Reading the interface of a minibinder for a bacterial DUF86 protein

The starting design is a 64-residue minibinder with three helices, and it lays the first two across a largely helical face of its target, a bacterial DUF86 domain-containing protein. Every structure and outcome here is computed, and none has been checked by experiment.

Target sequence: MEIWQKLTRLEENIKILYEIKEELDILDIRKEWEIRYGLFESIQIVIDISCKVVSKFNLGQPKNYRECIETLITHKILDRVLGEKLVRMVGLRNILINEYCEINTDKLTGFLNNLDDFKKFIEAVKEI

Starting binder: SDDEKLIRILRLFDEIPGLLPGVSPETQKAALGGMQDVFFDQEMPLDEMIRKLEAILAYVKANQ

Modelled complex:
């Protein structure tokens, strides 16, 4: 899948997450599932795009998805602020996939206040 | 450098969950709780993140 197609999917997911944020006055288990999956899917797309950027520009031979992000940081494709935000996204993604992880609901919904980080990533990739 | 710190943090975020299948549910919950505290503090300096994540890693290894 081309980078622009993945960027479009990410934009669509972020739009849905903003809609969920606007409807948080009633939080139930179904909404929690939507937030968890929406965030996980969005971060997974960020990782996938990162790997495609590494390949497209011949920046190295990453052995796994984590190394794709490392490569973008070391080649200064992302500035330090955005690089830190992506590292934190990987942290969240790894917490979200663990079946024993009980995430505090207020912290999970509070992350919806950071959705602009995804927009900043999209803009950075478009300017490459 | 900050790049090296970010890379270390990224690796710790992967390494700790990779060890969790080998430890008790109690240890898993404690480690994941600690990781959540690090992750959700968006203002935590990188050095503090590393120190806390390394402490969590040591805790998990000691309870294997």
């Amino acid at each position: 899948m081309e980078i622009w197609q993945k960027l479009t999917r990410l934009e669509e997911n972020i739009k849905i997450l903003y809609e969920i944020k606007e409807e948080l006055d009633i939080l139930d288990i179904r909404k929690e599932w939507e937030i968890r999956y929406g965030l996980f899917e969005s971060i997974q797309i960020v990782i996938d795009i990162s790997c495609k950027v590494v390949s497209k520009f011949n920046l190295g031979q990453p052995k796994n998805y984590r190394e794709c992000i490392e490569t973008l940081i070391t080649h200064k494709i992302l500035d330090r602020v955005l690089g830190e935000k992506l590292v934190r996204m990987v942290g969240l993604r790894n917490i979200l996939i663990n079946e024993y992880c009980e995430i505090n609901t207020d912290k999970l919904t509070g992350f919806l206040n950071n959705l602009d980080d995804f927009k900043k990533f999209i803009e950075a990739v478009k300017e490459i | 450098s900050d790049d090296e710190k970010l890379i270390r943090i990224l690796r710790l975020f992967d390494e700790i969950p990779g060890l969790l299948p080998g430890v008790s549910p109690e240890t898993q919950k404690a480690a994941l709780g600690g990781m959540q505290d690090v992750f959700f503090d968006q203002e935590m300096p990188l050095d503090e993140m590393i120190r806390k994540l390394e402490a969590i890693l040591a805790y998990v290894k000691a309870n294997q």

On binder helix 1, Leu6, Ile9, Leu10 and Phe13 cover a nonpolar patch formed by target Ile69, Ile73, Val87, Val90 and Gly91. Around it, binder Asp2, Asp3, Arg11 and Asp14 form salt bridges with target Arg80, Lys76, Glu70 and Arg66, respectively. Helix 2 sets Phe39 and Phe40 against the surface around target Leu92, and the following loop makes backbone hydrogen bonds to target Arg88. Each candidate makes its swaps in the binder that is the running best, initially this one.

What happens with Lys29→Ile, in helix 2?

Prediction: The swap is expected to hurt badly. Lys29 only grazes target Glu102, yet with isoleucine the binder has no reliable placement. Losing a positive charge near that glutamate may matter, but so faint a contact does not explain so large an effect.

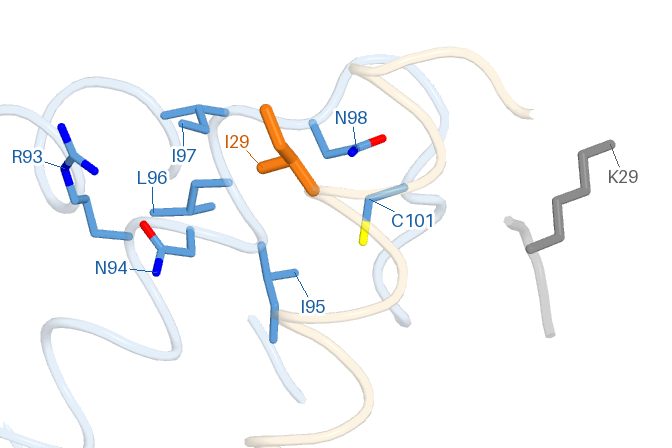
Lys29→Ile laid onto the earlier pose, with the old side chain gray, the new one orange, and target residues including Ile95, Asn98 and Cys101 blue. Dashes in these pictures mark polar contacts in a single prediction; the text goes by what most predictions agree on, which may be fewer bonds.

How does Leu6→His + Val38→Asp fare?

Prediction: This pair is predicted to be strongly deleterious. Leu6 rests on target Ile73, Glu84 and Val87, while binder Val38 brushes target Arg88; after the swaps, no convincing complex emerges. Both put polar groups in place of hydrocarbon, and either could be responsible.

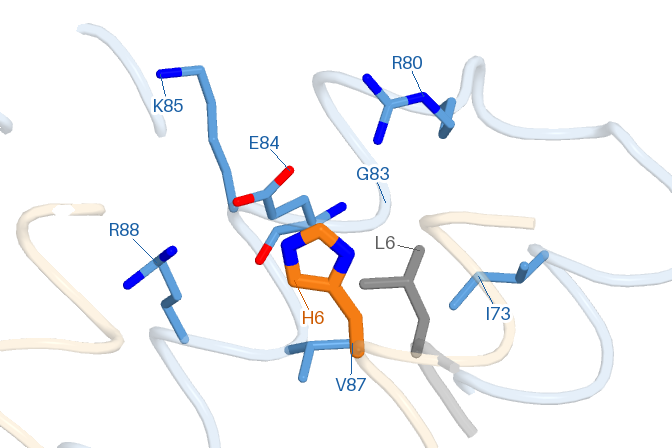
Leu6→His overlaid on the earlier pose, near target Ile73, Glu84 and Val87.

What about Gln42→Asn, which shortens a side chain in the loop after helix 2?

Prediction: It should hurt a great deal. Gln42 lightly touches target Arg88, Phe111 and Asn114, whereas asparagine keeps no consistent contact. The binder shifts, its Asp2 losing the salt bridge to target Arg80 and its Gln36 leaving target Ile95. Glutamine's reach may help set how the whole binder sits.

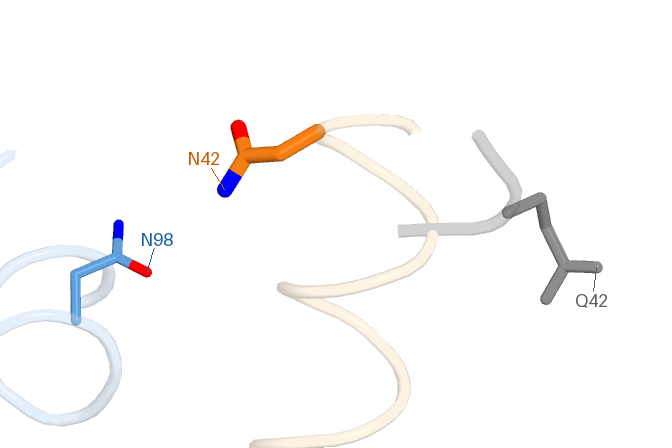
Gln42→Asn, with the old binder laid onto the new pose and target Asn98 drawn.

What follows from Leu10→Trp + Asp14→Tyr, on successive turns of helix 1?

Prediction: A strongly deleterious effect is expected. Leu10 nestles among target Arg66, Ile69, Glu70, Val87 and Val90, and binder Asp14 pairs with that arginine. The candidate cannot be placed with confidence. Tryptophan may be too bulky and tyrosine gives up the charge, but their effects cannot be separated.

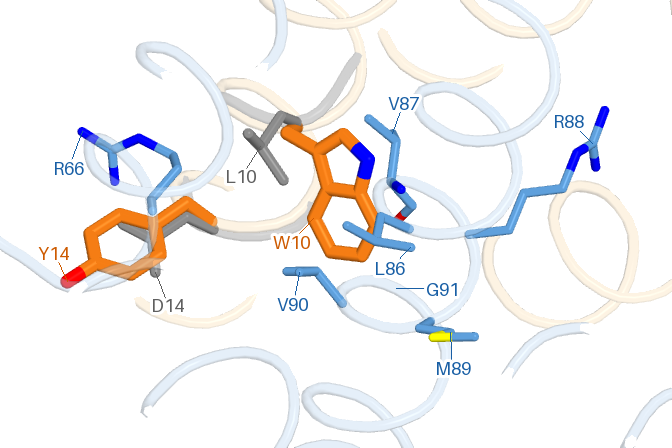
Leu10→Trp + Asp14→Tyr on the earlier pose, beside target Arg66, Val87 and Val90.

What does reversing a charge with Arg8→Glu do?

Prediction: The reversal is expected to hurt severely. Arg8, in helix 1, has no lasting contact with the target, yet the glutamate version finds no dependable binding position. The contacts offer no explanation; altered charge balance within the binder is one possibility.

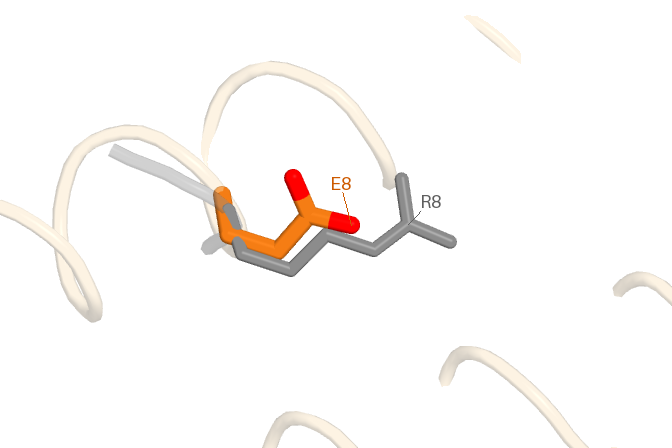
Arg8→Glu on the earlier pose, with no target residue near enough to draw.

And Met35→Ile, in helix 2?

Prediction: This one is predicted to be neutral. Methionine skims target Ile95, and the branched isoleucine settles against it. Both suit a nonpolar neighbour, and the closer contact brings no evident gain. The starting design remains the running best.

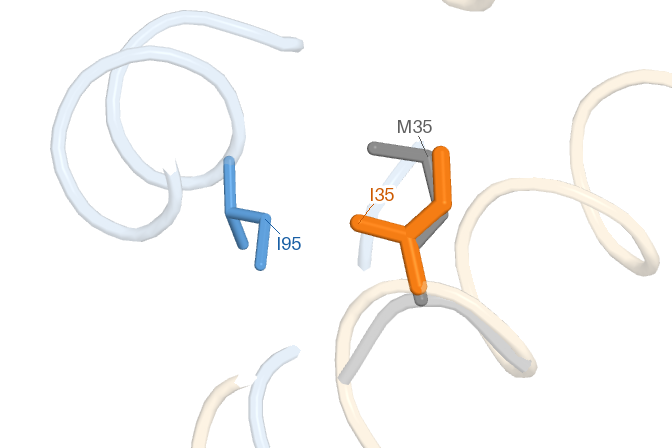
Met35→Ile beside target Ile95.

Where does Leu6→Phe + Phe13→Leu lead?

Prediction: The exchange is predicted to be beneficial. Phe6 keeps leucine's contacts with target Ile73, Glu84 and Val87 and extends to Arg80 and Gly83, where glycine plausibly leaves room for a ring. Binder Leu13 trades target Val87 for Val90, retaining Gly91 and the backbone hydrogen bond to Asn94. Elsewhere, binder Met35, Gln36 and Gln42 gain contacts with target Ile95, Asn104 and Phe111, respectively. Neither swap can take sole credit, and both enter the running best.

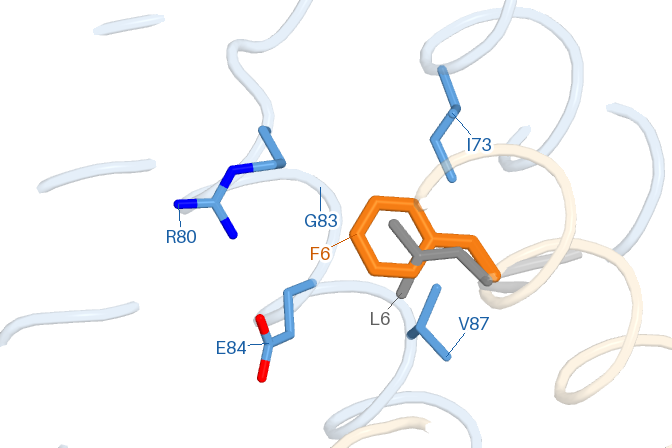
Leu6→Phe among target Ile73, Arg80, Gly83, Glu84 and Val87.

From there, what comes of Phe6→Gln + Met44→Leu?

Prediction: Little difference is expected, and neither swap is kept. Gln6 loses target Ile73 but still lies against Gly83, Glu84 and Val87, and it hydrogen-bonds to the backbone of Arg80, perhaps compensating for the ring. In the binder loop, Leu44 preserves the bond to target Arg88, which uses the binder's backbone.

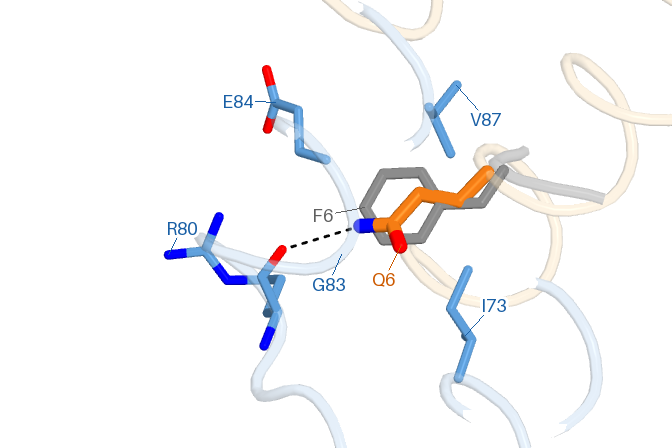
Phe6→Gln with target Ile73, Arg80, Gly83, Glu84 and Val87.

How does helix 1 take Ile7→Asn?

Prediction: The swap is predicted to be highly deleterious. Ile7 leans on target Glu70, and with asparagine no trustworthy arrangement appears. Asparagine offers less nonpolar surface and is less at home in a helix, so packing and helix stability may both suffer.

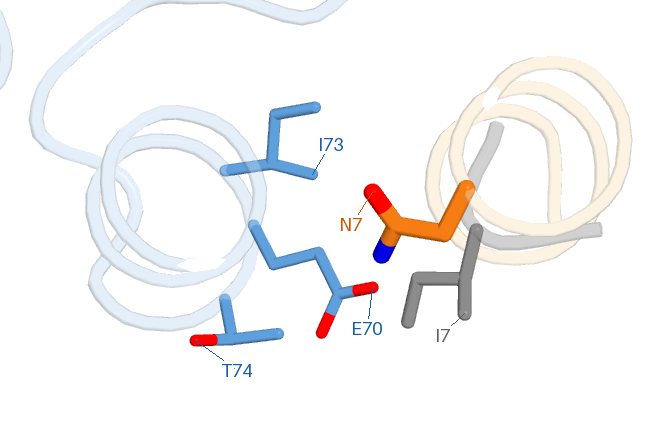
Ile7→Asn on the earlier pose, near target Glu70, Ile73 and Thr74.

Back in the loop, what is the effect of Gln42→Glu?

Prediction: It is expected to hurt. In the running best, Gln42 lies against target Phe111; glutamate instead hydrogen-bonds to target Asn114, while binder Pro17 gains contact with target Asn94. Since length is preserved, charge is the likelier problem, perhaps because target Asp117 is nearby.

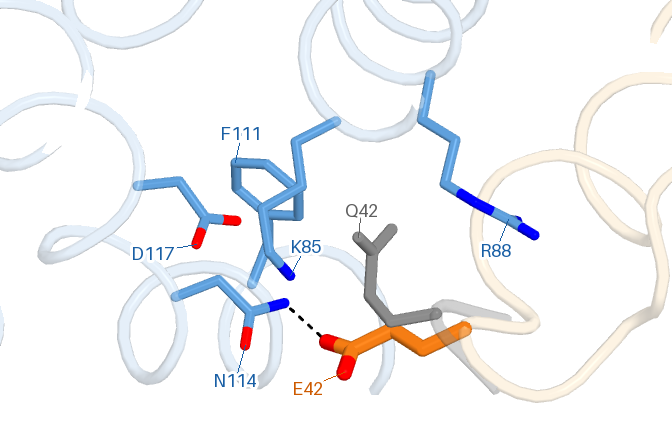
Gln42→Glu with target Arg88, Phe111, Asn114 and Asp117.

What if the swap is Phe6→Arg?

Prediction: Arginine is predicted to be deleterious. It still reaches target Arg80, Glu84 and Val87 but gives up Ile73 and Gly83, and binder Leu13 loses its backbone bond to target Asn94. Its positive charge sits close to target Arg80, a repulsion that could explain why it fares worse than the candidate with uncharged glutamine.

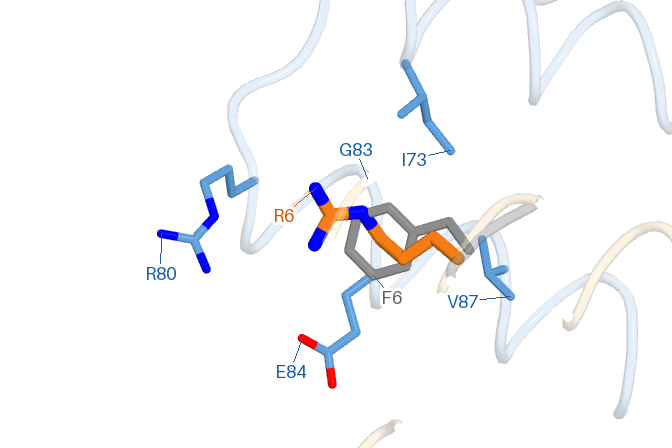
Phe6→Arg near target Ile73, Arg80, Glu84 and Val87.

What does one more methylene do in Asp14→Glu?

Prediction: The expected effect is neutral, so aspartate stays. Glutamate maintains the packing and salt bridge with target Arg66 and adds a hydrogen bond to target Asn64, while binder Phe40 slips off target Phe111. Either acid appears to serve the arginine.

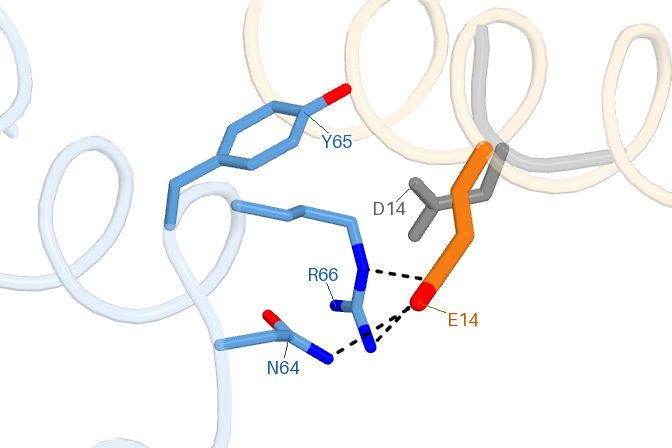
Asp14→Glu beside target Asn64, Tyr65 and Arg66.

How about Pro17→Asn + Pro25→Ala, in helices 1 and 2?

Prediction: Together they are expected to help. Where Pro17 hardly meets target Asn94, Asn17 rests against it and forms a hydrogen bond. Binder Ala25 touches target Tyr100 as proline did. The gain comes although binder Phe6 loses target Gly83 and binder Leu13 loses its backbone bond to target Asn94. The new polar contact may be responsible, or the removal of prolines from helices; both swaps carry forward.

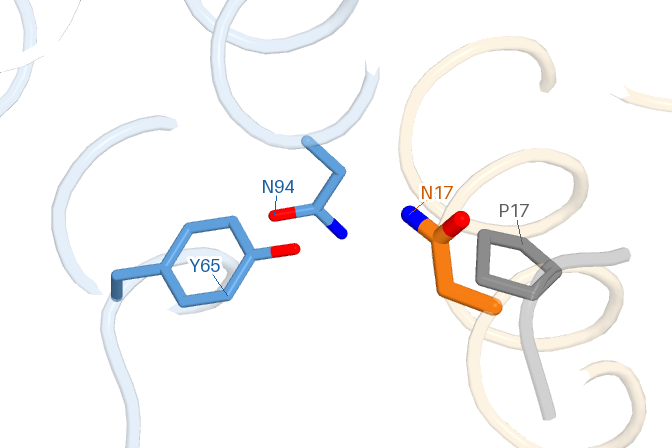
Pro17→Asn with target Tyr65 and Asn94.

What happens at the end of helix 2 with Phe39→Val + Phe40→Met?

Prediction: The combination is predicted to be deleterious. Val39 retains target Arg88, Gly91, Leu92 and Ile95 and adds a backbone bond to Arg88, but binder Met40 loses target Leu92 and Leu108. Other contacts rearrange: binder Lys29 gains a salt bridge to target Glu102, for example, while binder Gln36 loses its bond to target Asn104. The rings probably fill this nonpolar surface better, though neither swap is tested alone.

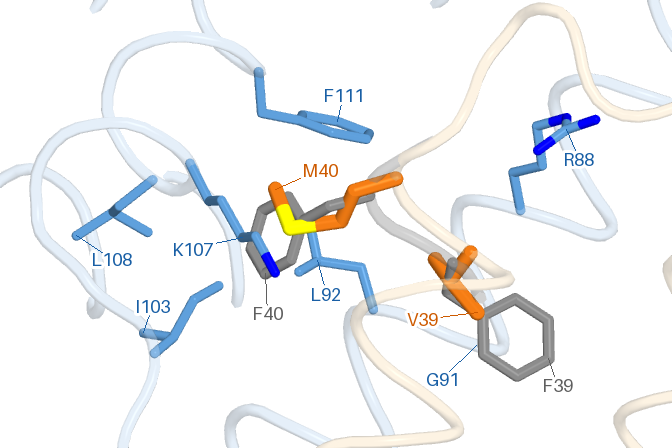
Phe39→Val + Phe40→Met with target Arg88, Leu92, Ile103, Leu108 and Phe111.

Returning to helix 1, how does Leu13→Asn turn out?

Prediction: It is predicted to be beneficial and joins the running best. Leu13 presses on target Val90 and Gly91, which asparagine only brushes. Binder Phe6 regains target Gly83, while binder Leu32 and Phe39 lose target Tyr100 and Arg88, respectively. These contacts do not readily explain the gain, but position 13 apparently needs no large hydrophobic group.

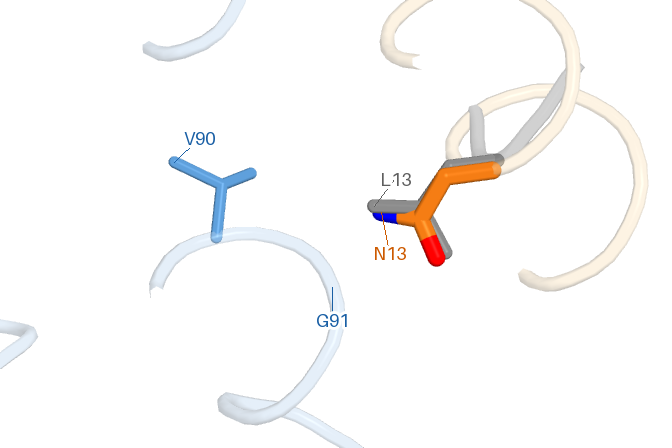
Leu13→Asn beside target Val90 and Gly91.

What results from Gln36→Ser, in helix 2?

Prediction: This candidate should be about neutral, and glutamine is retained. Serine still meets target Ile95 but lacks glutamine's hydrogen bonds to the backbone of target Glu102 and Asn104. Those bonds may be worth little overall, since water can satisfy the same groups.

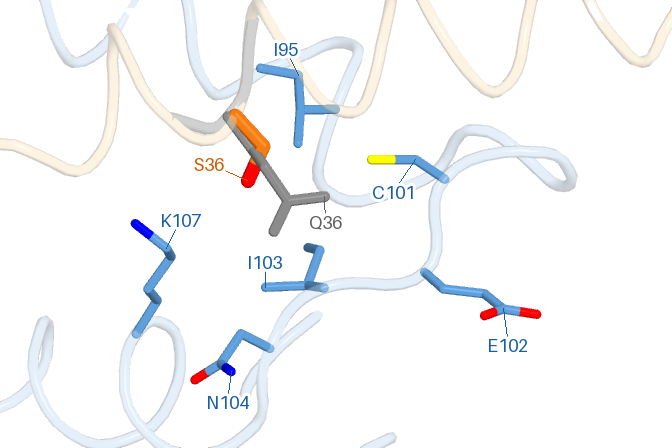
Gln36→Ser with target Ile95, Glu102 and Asn104.

What should we expect of Phe40→Met + Met44→Tyr?

Prediction: The pair is expected to hurt. Met40 holds target Leu92, Ile103 and Lys107 but loses Leu108 and Phe111, while binder Tyr44 keeps the backbone bond to target Arg88. Binder Phe39 also leaves target Leu92, although binder Leu32 and Gln36 gain packing. Losing the ring at position 40 is a plausible cause, but tyrosine may contribute.

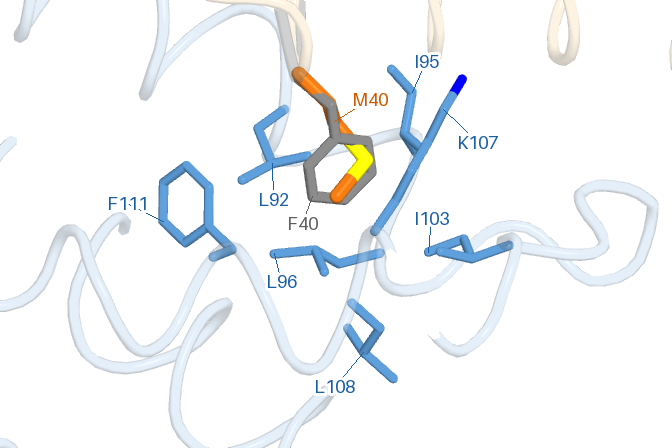
Phe40→Met among target Leu92, Ile103, Lys107, Leu108 and Phe111.

The best design overall carries Leu6→Phe + Phe13→Asn + Pro17→Asn + Pro25→Ala relative to the start. Its interface is confidently modelled and predicted to be far better than the starting one.

Final binder: SDDEKFIRILRLNDEINGLLPGVSAETQKAALGGMQDVFFDQEMPLDEMIRKLEAILAYVKANQ

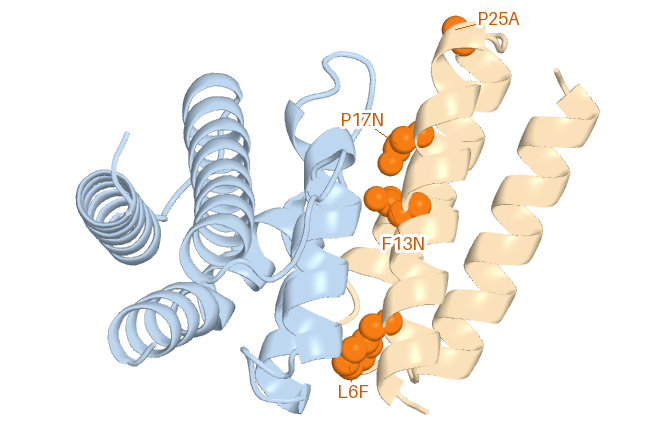
The final complex, with the target pale blue, the binder pale orange and side chains that differ from the start as orange spheres.

What, then, does this target want from a binder? Along helix 1, the predictions favor nonpolar Phe6, Ile7, Ile9 and Leu10 over the surface around target Ile73 and Val87, bordered by charges complementary to target Arg66, Glu70, Lys76 and Arg80. Binder position 6 also accepts glutamine, at least alongside Leu44, and position 14 takes either acid. Asparagine is favored over leucine at 13, and binder Asn17, facing target Asn94, is favored in company with Ala25.

Along helix 2, the predictions favor keeping aromatic Phe39 and Phe40 against target Leu92, Ile95, Leu108 and Phe111, though the evidence comes from paired swaps. Binder positions 35 and 36 are more forgiving. The loop does best with glutamine at 42, while the backbone at 41 and 44 holds target Arg88.

They disfavor arginine at binder position 6, asparagine at 7, a shorter or acidic residue at 42, the pairing of His6 with Asp38, and large aromatics at 10 and 14 together. They also favor keeping binder Arg8 and Lys29, a reminder that a residue with little or no target contact is not necessarily free to change.